# A nanobody against a DUF6922 domain-containing protein

The surface covered by this nanobody was made mostly of loops, with some helix alongside, and it mixed hydrophobic side chains with aspartates and arginines. It belonged to a DUF6922 domain-containing protein from Candidatus Berkelbacteria, possibly a single domain of the full protein. All structures and effects on binding described here are a model's plausible estimates, and none was measured.

Target sequence: MKRISKIHLEQGDNPVMPSYLKRYFWDIDFSKLDPDKYSTYVIERILDLGDVDAIKWLFDKYSKYEIKETVKNTRRLSKKSLNYWLIVLDLEPWRQQALARKQNAIWNY

Starting nanobody: QVQLVETGGGLVQPGGSLRLSCTASGFTLSIFRVTWYRQAPGKQRELVAVISYKGDSTNYTDSVRGRFTISRDNTKNMVYLQMNSLKPEDTAVYYCNVPVSDSWGQGTQVTVSS

This is the structural model for those sequences.
């Protein structure tokens, strides 16, 4: 982990999230995004859109338990991402509930 | 958990105006894009207006363009929807939302009727 110096951060930098993640978070001020406070949002976005480096960061940042709980309860992952992560995270017993939640989610609009 | 509160709805005659307010409990709206949606009885929820987190970019669905104005006042932690020249087809429950929210608030009812 790179040590953040005491010099002033450039606009757009985040003190705890690598700058290459910024492209996934266009609808928020990335410099102020707190990954501990908004963990569900960060996990969902990266599971849905992230490249290999973003995924590696995600599993280094959050416990496997937190990520699994997010996948089990998500309304926001695309159907493709949800199907993939249910397999990879060994969550097949939750597949029917997760797909039903996504199909009936009022939020999908 | 993010919670949003919509206020300012009511009953108004066609051609009238209302200003809706969107507030947040216990957090700062200024870091988020804010979107207004509406849902009429028996219809799907539709996007109405969006404002960027900086407040420098806005957009609107075609049916409200020129009549509605979304704005924000970060010193008051508020986002507004100014609705002018209201029509009966604007009758709906109006909701605001932010990217980190995973649920809808109660909304605020707007009814346009003569």
């Amino acid at each position: 982990m790179k040590r953040i110096s005491k010099i002033h951060l450039e606009q757009g930098d985040n003190p705890v999230m690598p700058s290459y993640l910024k492209r996934y978070f266009w609808d928020i001020d990335f410099s102020k995004l707190d990954p501990d406070k908004y963990s569900t949002y960060v996990i969902e976005r990266i599971l849905d859109l992230g490249d290999v480096d973003a995924i590696k960061w995600l599993f280094d940042k959050y416990s496997k338990y937190e990520i699994k709980e997010t996948v089990k309860n998500t309304r926001r992952l695309s159907k493709k991402s949800l199907n993939y992560w249910l397999i990879v995270l060994d969550l097949e017993p939750w597949r029917q509930q997760a797909l039903a939640r996504k199909q009936n989610a009022i939020w999908n609009y | 958990q993010v919670q949003l509160v919509e206020t300012g709805g009511g009953l108004v005659q066609p051609g009238g105006s209302l200003r809706l307010s969107c507030t947040a409990s216990g957090f700062t709206l200024s870091i988020f894009r804010v979107t207004w949606y509406r849902q009429a009885p028996g219809k799907q929820r539709e996007l109405v207006a969006v404002i960027s987190y900086k407040g420098d970019s806005t957009n609107y669905t075609d049916s409200v363009r020129g009549r509605f104005t979304i704005s924000r006042d970060n010193t008051k932690n508020m986002v507004y929807l100014q609705m002018n020249s209201l029509k009966p087809e604007d009758t709906a429950v109006y909701y605001c939302n932010v990217p980190v929210s995973d649920s809808w608030g109660q909304g605020t009812q707007v009814t346009v009727s003569s």

Numbering runs sequentially along each chain and follows no antibody scheme. The binder's CDR1 and CDR2 loops lay against the target's Asp27, Ile28 and Asp29, with CDR1 also reaching Lys32 and Tyr38. CDR3 met target Asp27, Tyr38, Tyr41, Arg75 and Arg76, and framework Trp104 rested on target Trp107. Each step made substitutions in the template, meaning the best binder so far.

## Step 1: isoleucine 31 to leucine, arginine 33 to glutamine, proline 99 to alanine

Ile31 touched target Ile28 and Lys32, Arg33 lay against Asp27, and Pro99 against Asp27 and Tyr41. Their backbones hydrogen-bonded to target Asp29, Asp27 and Arg76, respectively. The predicted effect was neutral, and the template stayed.

The pose shifted. Leu31 lost target Ile28 and Ala99 lost Asp27, while Gln33 gained a hydrogen bond to the target's Ser5 backbone. All three backbone bonds survived, which may explain the tolerance.

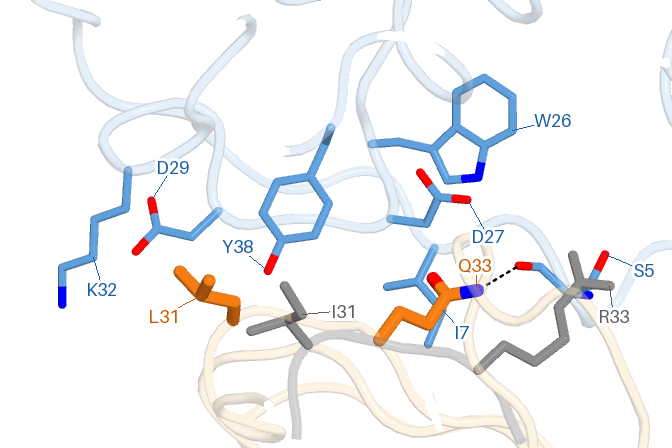
Isoleucine 31 to leucine and arginine 33 to glutamine, with old side chains gray, new ones orange, and target residues including Ser5, Asp27 and Lys32 blue. Dashes in these pictures mark polar contacts in a single prediction; the description keeps to bonds found in a majority of the models.

## Step 2: phenylalanine 32 to tyrosine, asparagine 97 to glutamine

Phe32 sat against target Ile28 and Tyr38, whereas Asn97 had no lasting contact. The variant was far inferior by the score and could not be placed reliably. The added hydroxyl may have suited this hydrophobic spot poorly, though Gln97 could also have been responsible.

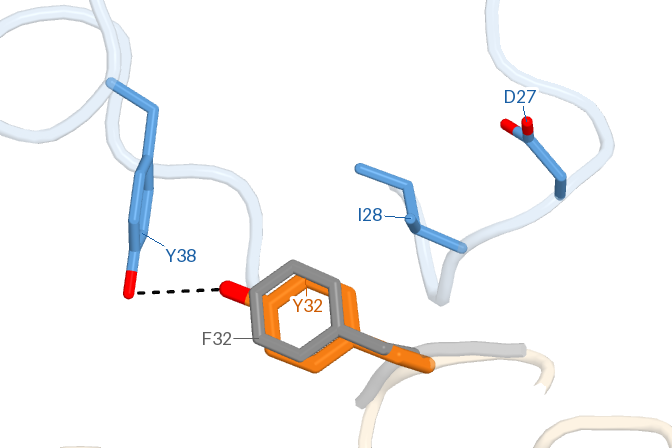
Phenylalanine 32 to tyrosine near target Ile28 and Tyr38.

## Step 3: isoleucine 31 to lysine, tyrosine 53 to phenylalanine, proline 99 to glycine

Ile31 and Tyr53 both leaned on target Ile28, and Pro99 on Asp27 and Tyr41. The predicted effect was strongly negative, with no dependable pose. A positive charge beside target Lys32 and a more flexible CDR3 were both plausible causes.

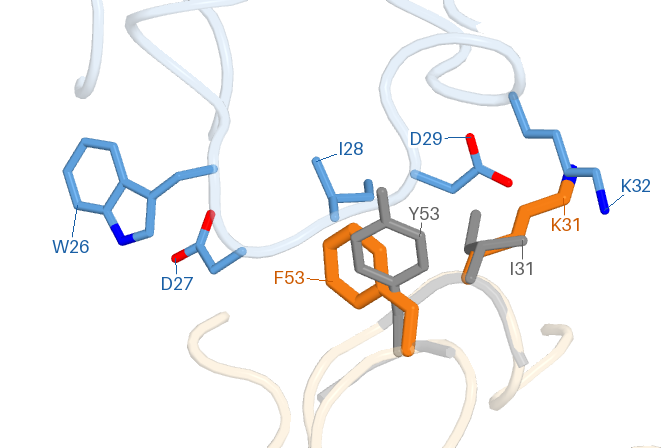
Tyrosine 53 to phenylalanine and isoleucine 31 to lysine, overlaid on the template's pose near target Ile28, Asp29 and Lys32.

## Step 4: phenylalanine 32 to glutamate, arginine 33 to phenylalanine, serine 101 to aspartate

Phe32 covered target Ile28 and Tyr38, Arg33 met Asp27, and the Ser101 backbone bonded to Arg76. By the score, this combination was much inferior, and its placement was uncertain. It may have suffered from putting an acid on a hydrophobic patch near target Asp27.

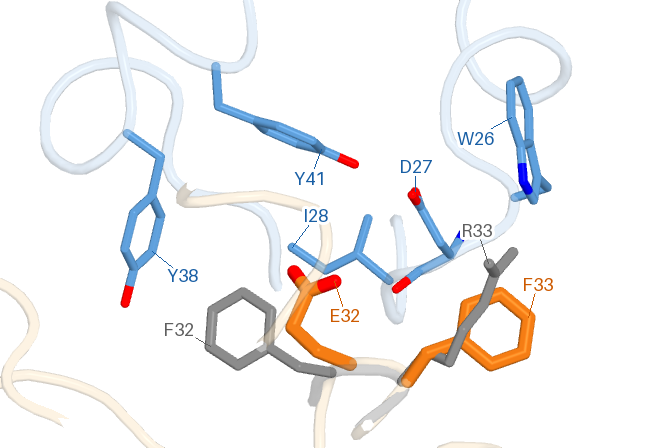
Arginine 33 to phenylalanine and phenylalanine 32 to glutamate, overlaid on the template's pose near target Asp27, Ile28 and Tyr38.

## Step 5: valine 100 to glutamine, serine 101 to aspartate, aspartate 102 to tyrosine

Val100 nestled against target Tyr38 and Tyr41, while the backbones of Ser101 and Asp102 bonded to Arg76 and Arg75. A large negative effect was predicted, and no convincing pose emerged. Polar glutamine may have fitted the two rings less well than valine, but its effect was not isolated.

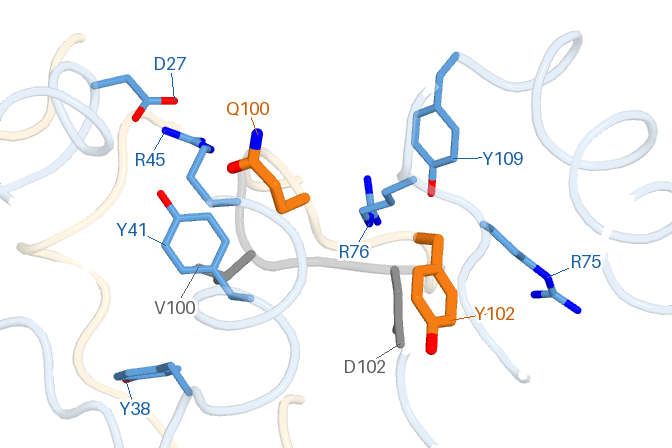
Valine 100 to glutamine and aspartate 102 to tyrosine near target Tyr38, Tyr41 and Arg75.

## Step 6: phenylalanine 27 to tyrosine, proline 99 to leucine, serine 103 to aspartate

The binder's Phe27 grazed target Lys37 and Tyr38, Pro99 touched Asp27 and Tyr41, and Ser103 had no regular partner. The result was far inferior by the score and lacked a trustworthy pose. Leucine was possibly too bulky for proline's place.

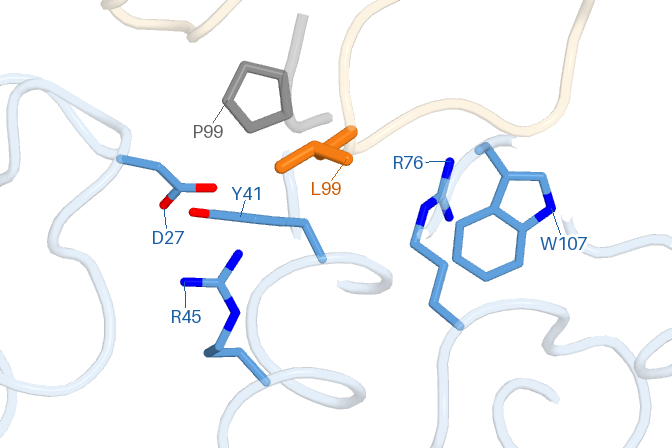
Proline 99 to leucine near target Asp27, Tyr41 and Arg76.

## Step 7: phenylalanine 32 to asparagine, serine 101 to tyrosine

Phe32 contacted target Ile28 and Tyr38, and Ser101 held Arg76 through its backbone. The predicted effect was sharply negative, leaving the pose unresolved. Small, polar asparagine probably could not replace the ring's packing, although Tyr101 might also have interfered.

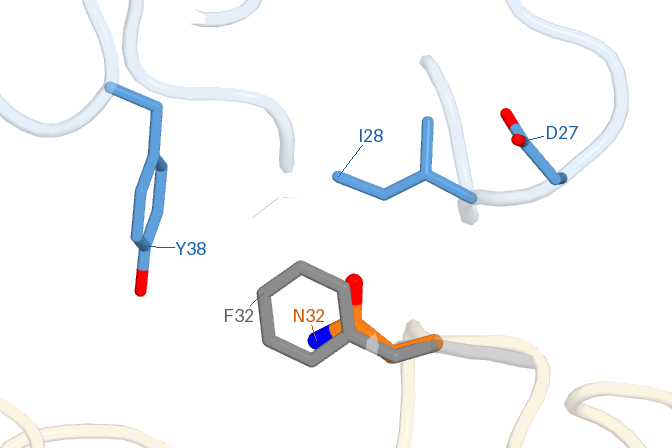
Phenylalanine 32 to asparagine, overlaid on the template's pose near target Ile28 and Tyr38.

## Step 8: phenylalanine 32 to tryptophan, proline 99 to threonine, serine 103 to proline

Phe32 lay on target Ile28 and Tyr38, Pro99 lay on Asp27 and Tyr41, and Ser103 made no lasting contact. This variant was superior by the score and became the template.

Trp32 kept both partners and also reached target Tyr41. Thr99 retained Tyr41 and the backbone bond to Arg76, and added a hydrogen bond to target Asp27. Pro103 found no steady partner. The broader ring and the hydroxyl facing a carboxylate each offered a likely reason for the gain.

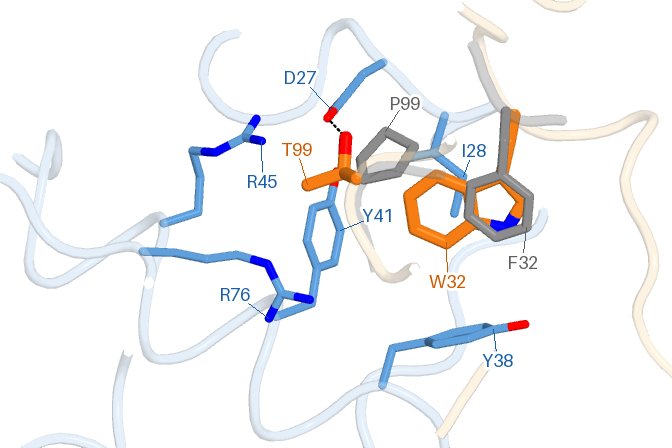
Proline 99 to threonine and phenylalanine 32 to tryptophan near target Asp27, Ile28, Tyr38 and Tyr41.

## Step 9: phenylalanine 27 to proline, arginine 33 to lysine, aspartate 102 to tyrosine

In the new template, Phe27 rested on target Tyr38, Arg33 met Asp27, and Asp102 brushed Arg75 and Arg76. The substitutions had a strongly negative predicted effect.

Lys33 preserved arginine's contacts, but Pro27 lost its partner and Tyr102 settled on target Tyr38 as the pose moved. Thr99 lost both hydrogen bonds, and Val100 traded target Tyr41 for Arg76. This displacement of CDR3 probably accounted for much of the loss.

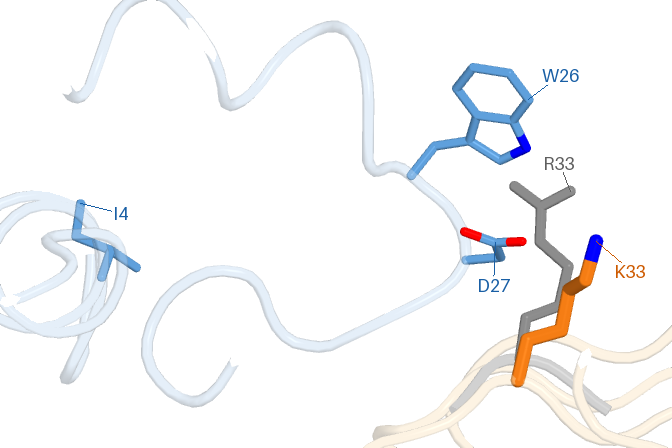
Arginine 33 to lysine near target Trp26 and Asp27.

## Step 10: isoleucine 31 to arginine, serine 57 to leucine

Ile31 touched target Ile28 and Lys32, while Ser57 had no consistent contact. The pair proved far inferior by the score, with no credible pose. As in step 3, a positive charge near target Lys32 was a suspect.

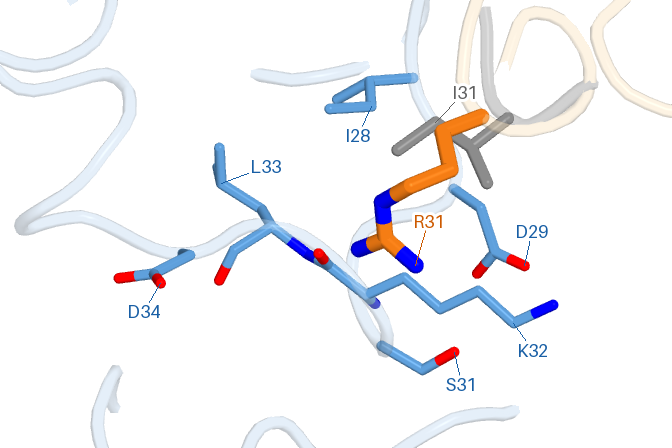
Isoleucine 31 to arginine, overlaid on the template's pose near target Ile28, Asp29 and Lys32.

## Step 11: tryptophan 32 to phenylalanine, threonine 99 to proline

Trp32 spanned target Ile28, Tyr38 and Tyr41, and Thr99 hydrogen-bonded to Asp27. Restoring the starting residues had a large negative predicted effect.

The pose shifted, position 32 lost target Tyr41, and the bond to Asp27 gave way to simple packing. Since Pro103 remained, the gain in step 8 evidently depended on Trp32, Thr99 or both.

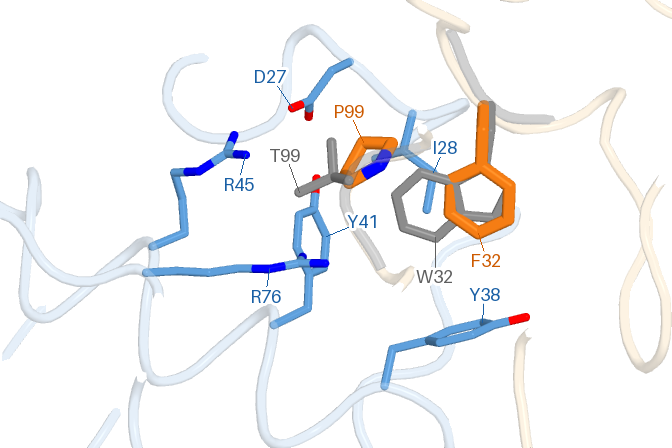
Threonine 99 to proline and tryptophan 32 to phenylalanine near target Asp27, Tyr38 and Tyr41.

## Step 12: tyrosine 53 to arginine, aspartate 102 to lysine

Tyr53 lay against target Ile28 and Asp29, and Asp102 lightly touched Arg75 and Arg76. The score marked this variant as much inferior, and its pose was unreliable. Lys102 may have been repelled by the target's arginines, and Arg53 may have covered Ile28 poorly.

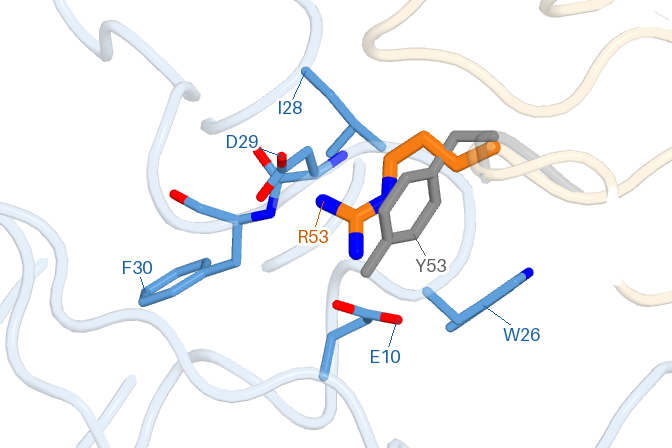
Tyrosine 53 to arginine, overlaid on the template's pose near target Ile28 and Asp29.

## Step 13: tryptophan 32 to tyrosine, tyrosine 53 to arginine, threonine 99 to aspartate

Trp32 and Tyr53 shared target Ile28, and Thr99 bonded to Asp27. The predicted effect was heavily negative, and the model found no firm placement. Among several possible causes, Asp99 put a like charge where threonine had bonded to the target's carboxylate.

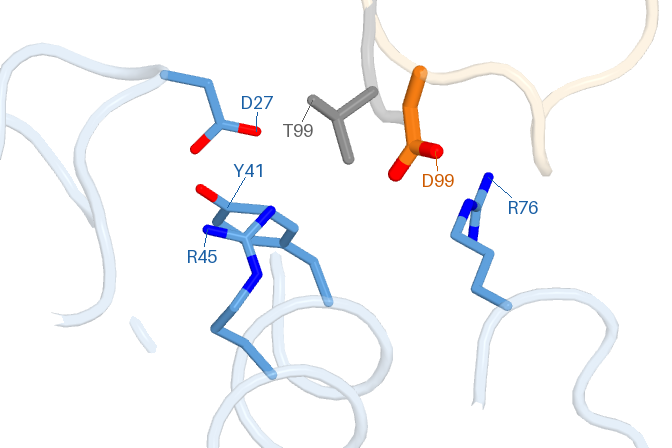
Threonine 99 to aspartate, overlaid on the template's pose near target Asp27 and Tyr41.

## Step 14: tyrosine 53 to histidine, lysine 54 to proline, threonine 99 to glycine

Tyr53 touched target Ile28 and Asp29, Lys54 had no stable partner, and Thr99 engaged Asp27, Tyr41 and Arg76. This design was far inferior by the score.

In a shifted pose, His53 kept only target Asp29, Gly99 kept only its backbone bond to Arg76, and Pro54 made no steady contact. The loss of side-chain contacts in two loops was the likely cost.

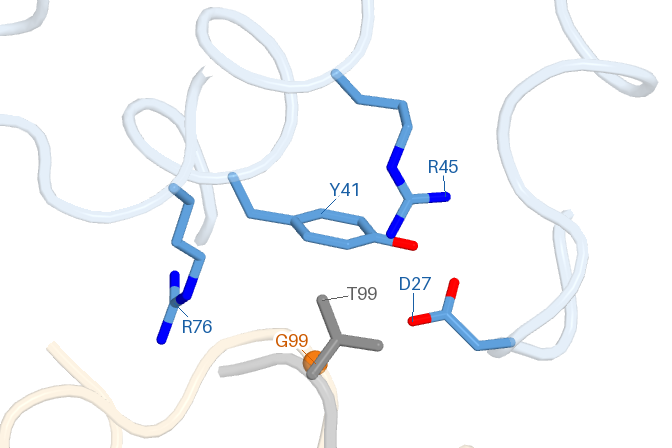
Threonine 99 to glycine near target Asp27, Tyr41 and Arg76.

## Step 15: phenylalanine 27 to tyrosine, tyrosine 53 to isoleucine, aspartate 56 to glutamate

Phe27 contacted target Tyr38, Tyr53 contacted Ile28 and Asp29, and Asp56 had no lasting partner. By the score the variant was about level with the template, which was retained.

Tyr27 moved to target Lys37, and Glu56 remained unengaged. Ile53 kept both of tyrosine's partners, suggesting that nonpolar packing could serve here without an aromatic ring.

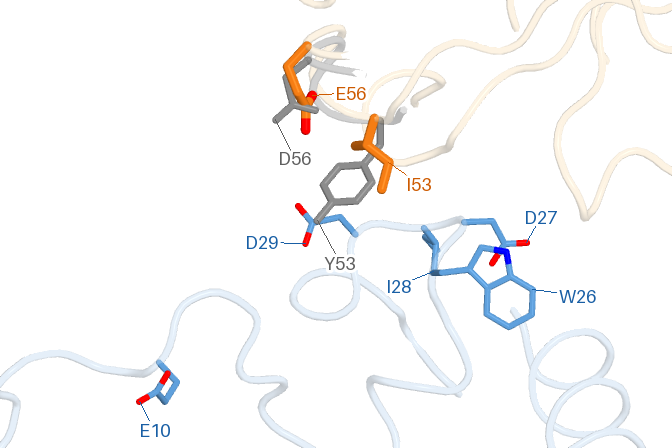
Tyrosine 53 to isoleucine and aspartate 56 to glutamate near target Glu10, Ile28 and Asp29.

## Step 16: tyrosine 53 to lysine, serine 57 to glycine

Tyr53 covered target Ile28 and Asp29, while Ser57 made no regular contact. The predicted effect was strongly negative, with no secure pose. Like arginine before it, lysine may have packed poorly on Ile28 despite the acid nearby, or glycine may have loosened CDR2.

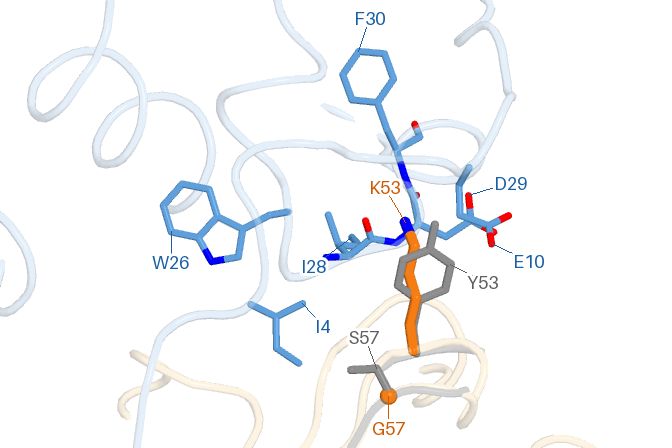
Tyrosine 53 to lysine and serine 57 to glycine, overlaid on the template's pose near target Ile28 and Asp29.

## Step 17: isoleucine 31 to methionine, tryptophan 32 to methionine, serine 101 to tyrosine

Ile31 met target Ile28 and Lys32, Trp32 bridged Ile28 and both tyrosines, and the Ser101 backbone bonded to Arg76. The variant came out far inferior by the score and could not be positioned with confidence. Flexible methionine perhaps could not replace a broad, rigid ring, though Tyr101 again clouded the interpretation.

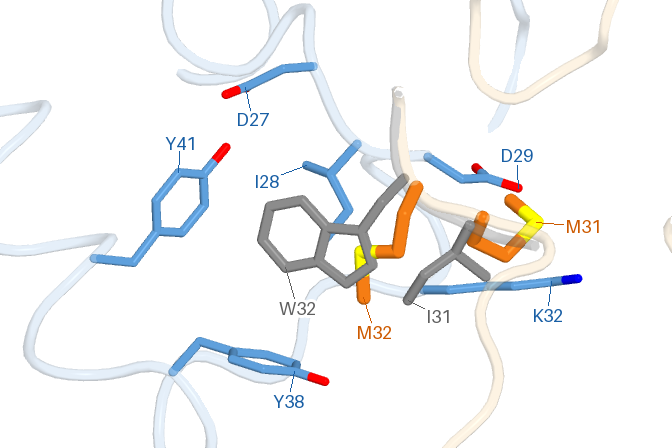
Isoleucine 31 to methionine and tryptophan 32 to methionine, overlaid on the template's pose near target Ile28, Lys32, Tyr38 and Tyr41.

## Step 18: lysine 54 to aspartate, asparagine 59 to isoleucine

Neither Lys54 nor Asn59, both in CDR2, touched the target consistently. The predicted effect was positive, and this variant became the template. Asp54 and Ile59 made no steady contacts either, so the contacts did not explain the gain.

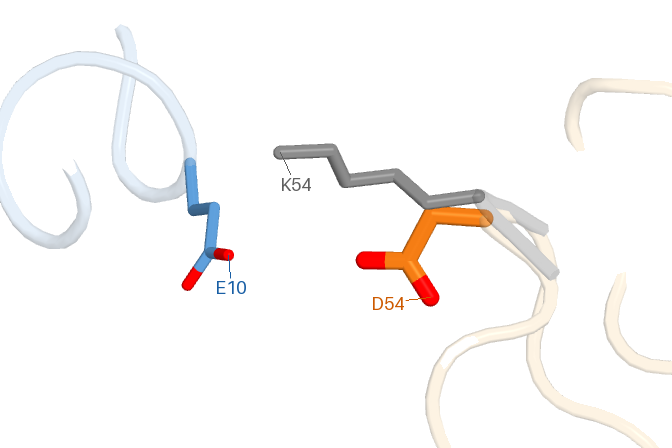
Lysine 54 to aspartate near target Glu10.

## What the predictions favored

The best design came from step 18 and carried Trp32, Asp54, Ile59, Thr99 and Pro103. It was far superior to the start by the score, with moderate confidence in its modelled interface.

Final nanobody: QVQLVETGGGLVQPGGSLRLSCTASGFTLSIWRVTWYRQAPGKQRELVAVISYDGDSTIYTDSVRGRFTISRDNTKNMVYLQMNSLKPEDTAVYYCNVTVSDPWGQGTQVTVSS

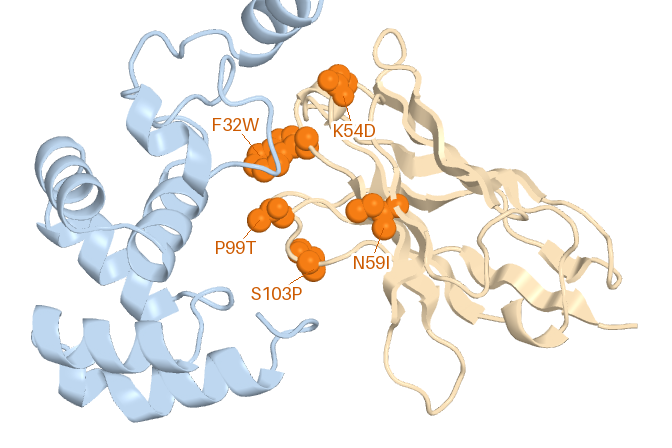
The final complex, with the target pale blue, the binder pale orange, and side chains that differ from the start as orange spheres.

The predictions favored covering the target's Ile28, Tyr38 and Tyr41 with tryptophan at binder position 32, together with threonine at 99 to hydrogen-bond to target Asp27. Around these sat hydrophobic side chains: isoleucine or leucine at 31, tyrosine or isoleucine at 53, an aromatic at 27, Val100 on target Tyr41, and Trp104 on target Ile106 and Trp107. Backbone bonds from binder positions 31, 33 and 99 held target Asp29, Asp27 and Arg76, and Asp102 formed a salt bridge with target Arg75 in the final model. Asp54 and Ile59 were favored as a pair, for reasons that remained unclear.

Because substitutions always came in groups, the cautions are tentative. The predictions disfavored designs with a positive charge at binder positions 31, 53 or 102, a smaller or more polar residue at 32, glycine, leucine or aspartate at 99, or replacements for Val100, Ser101 and Asp102 beside the target's tyrosines and arginines.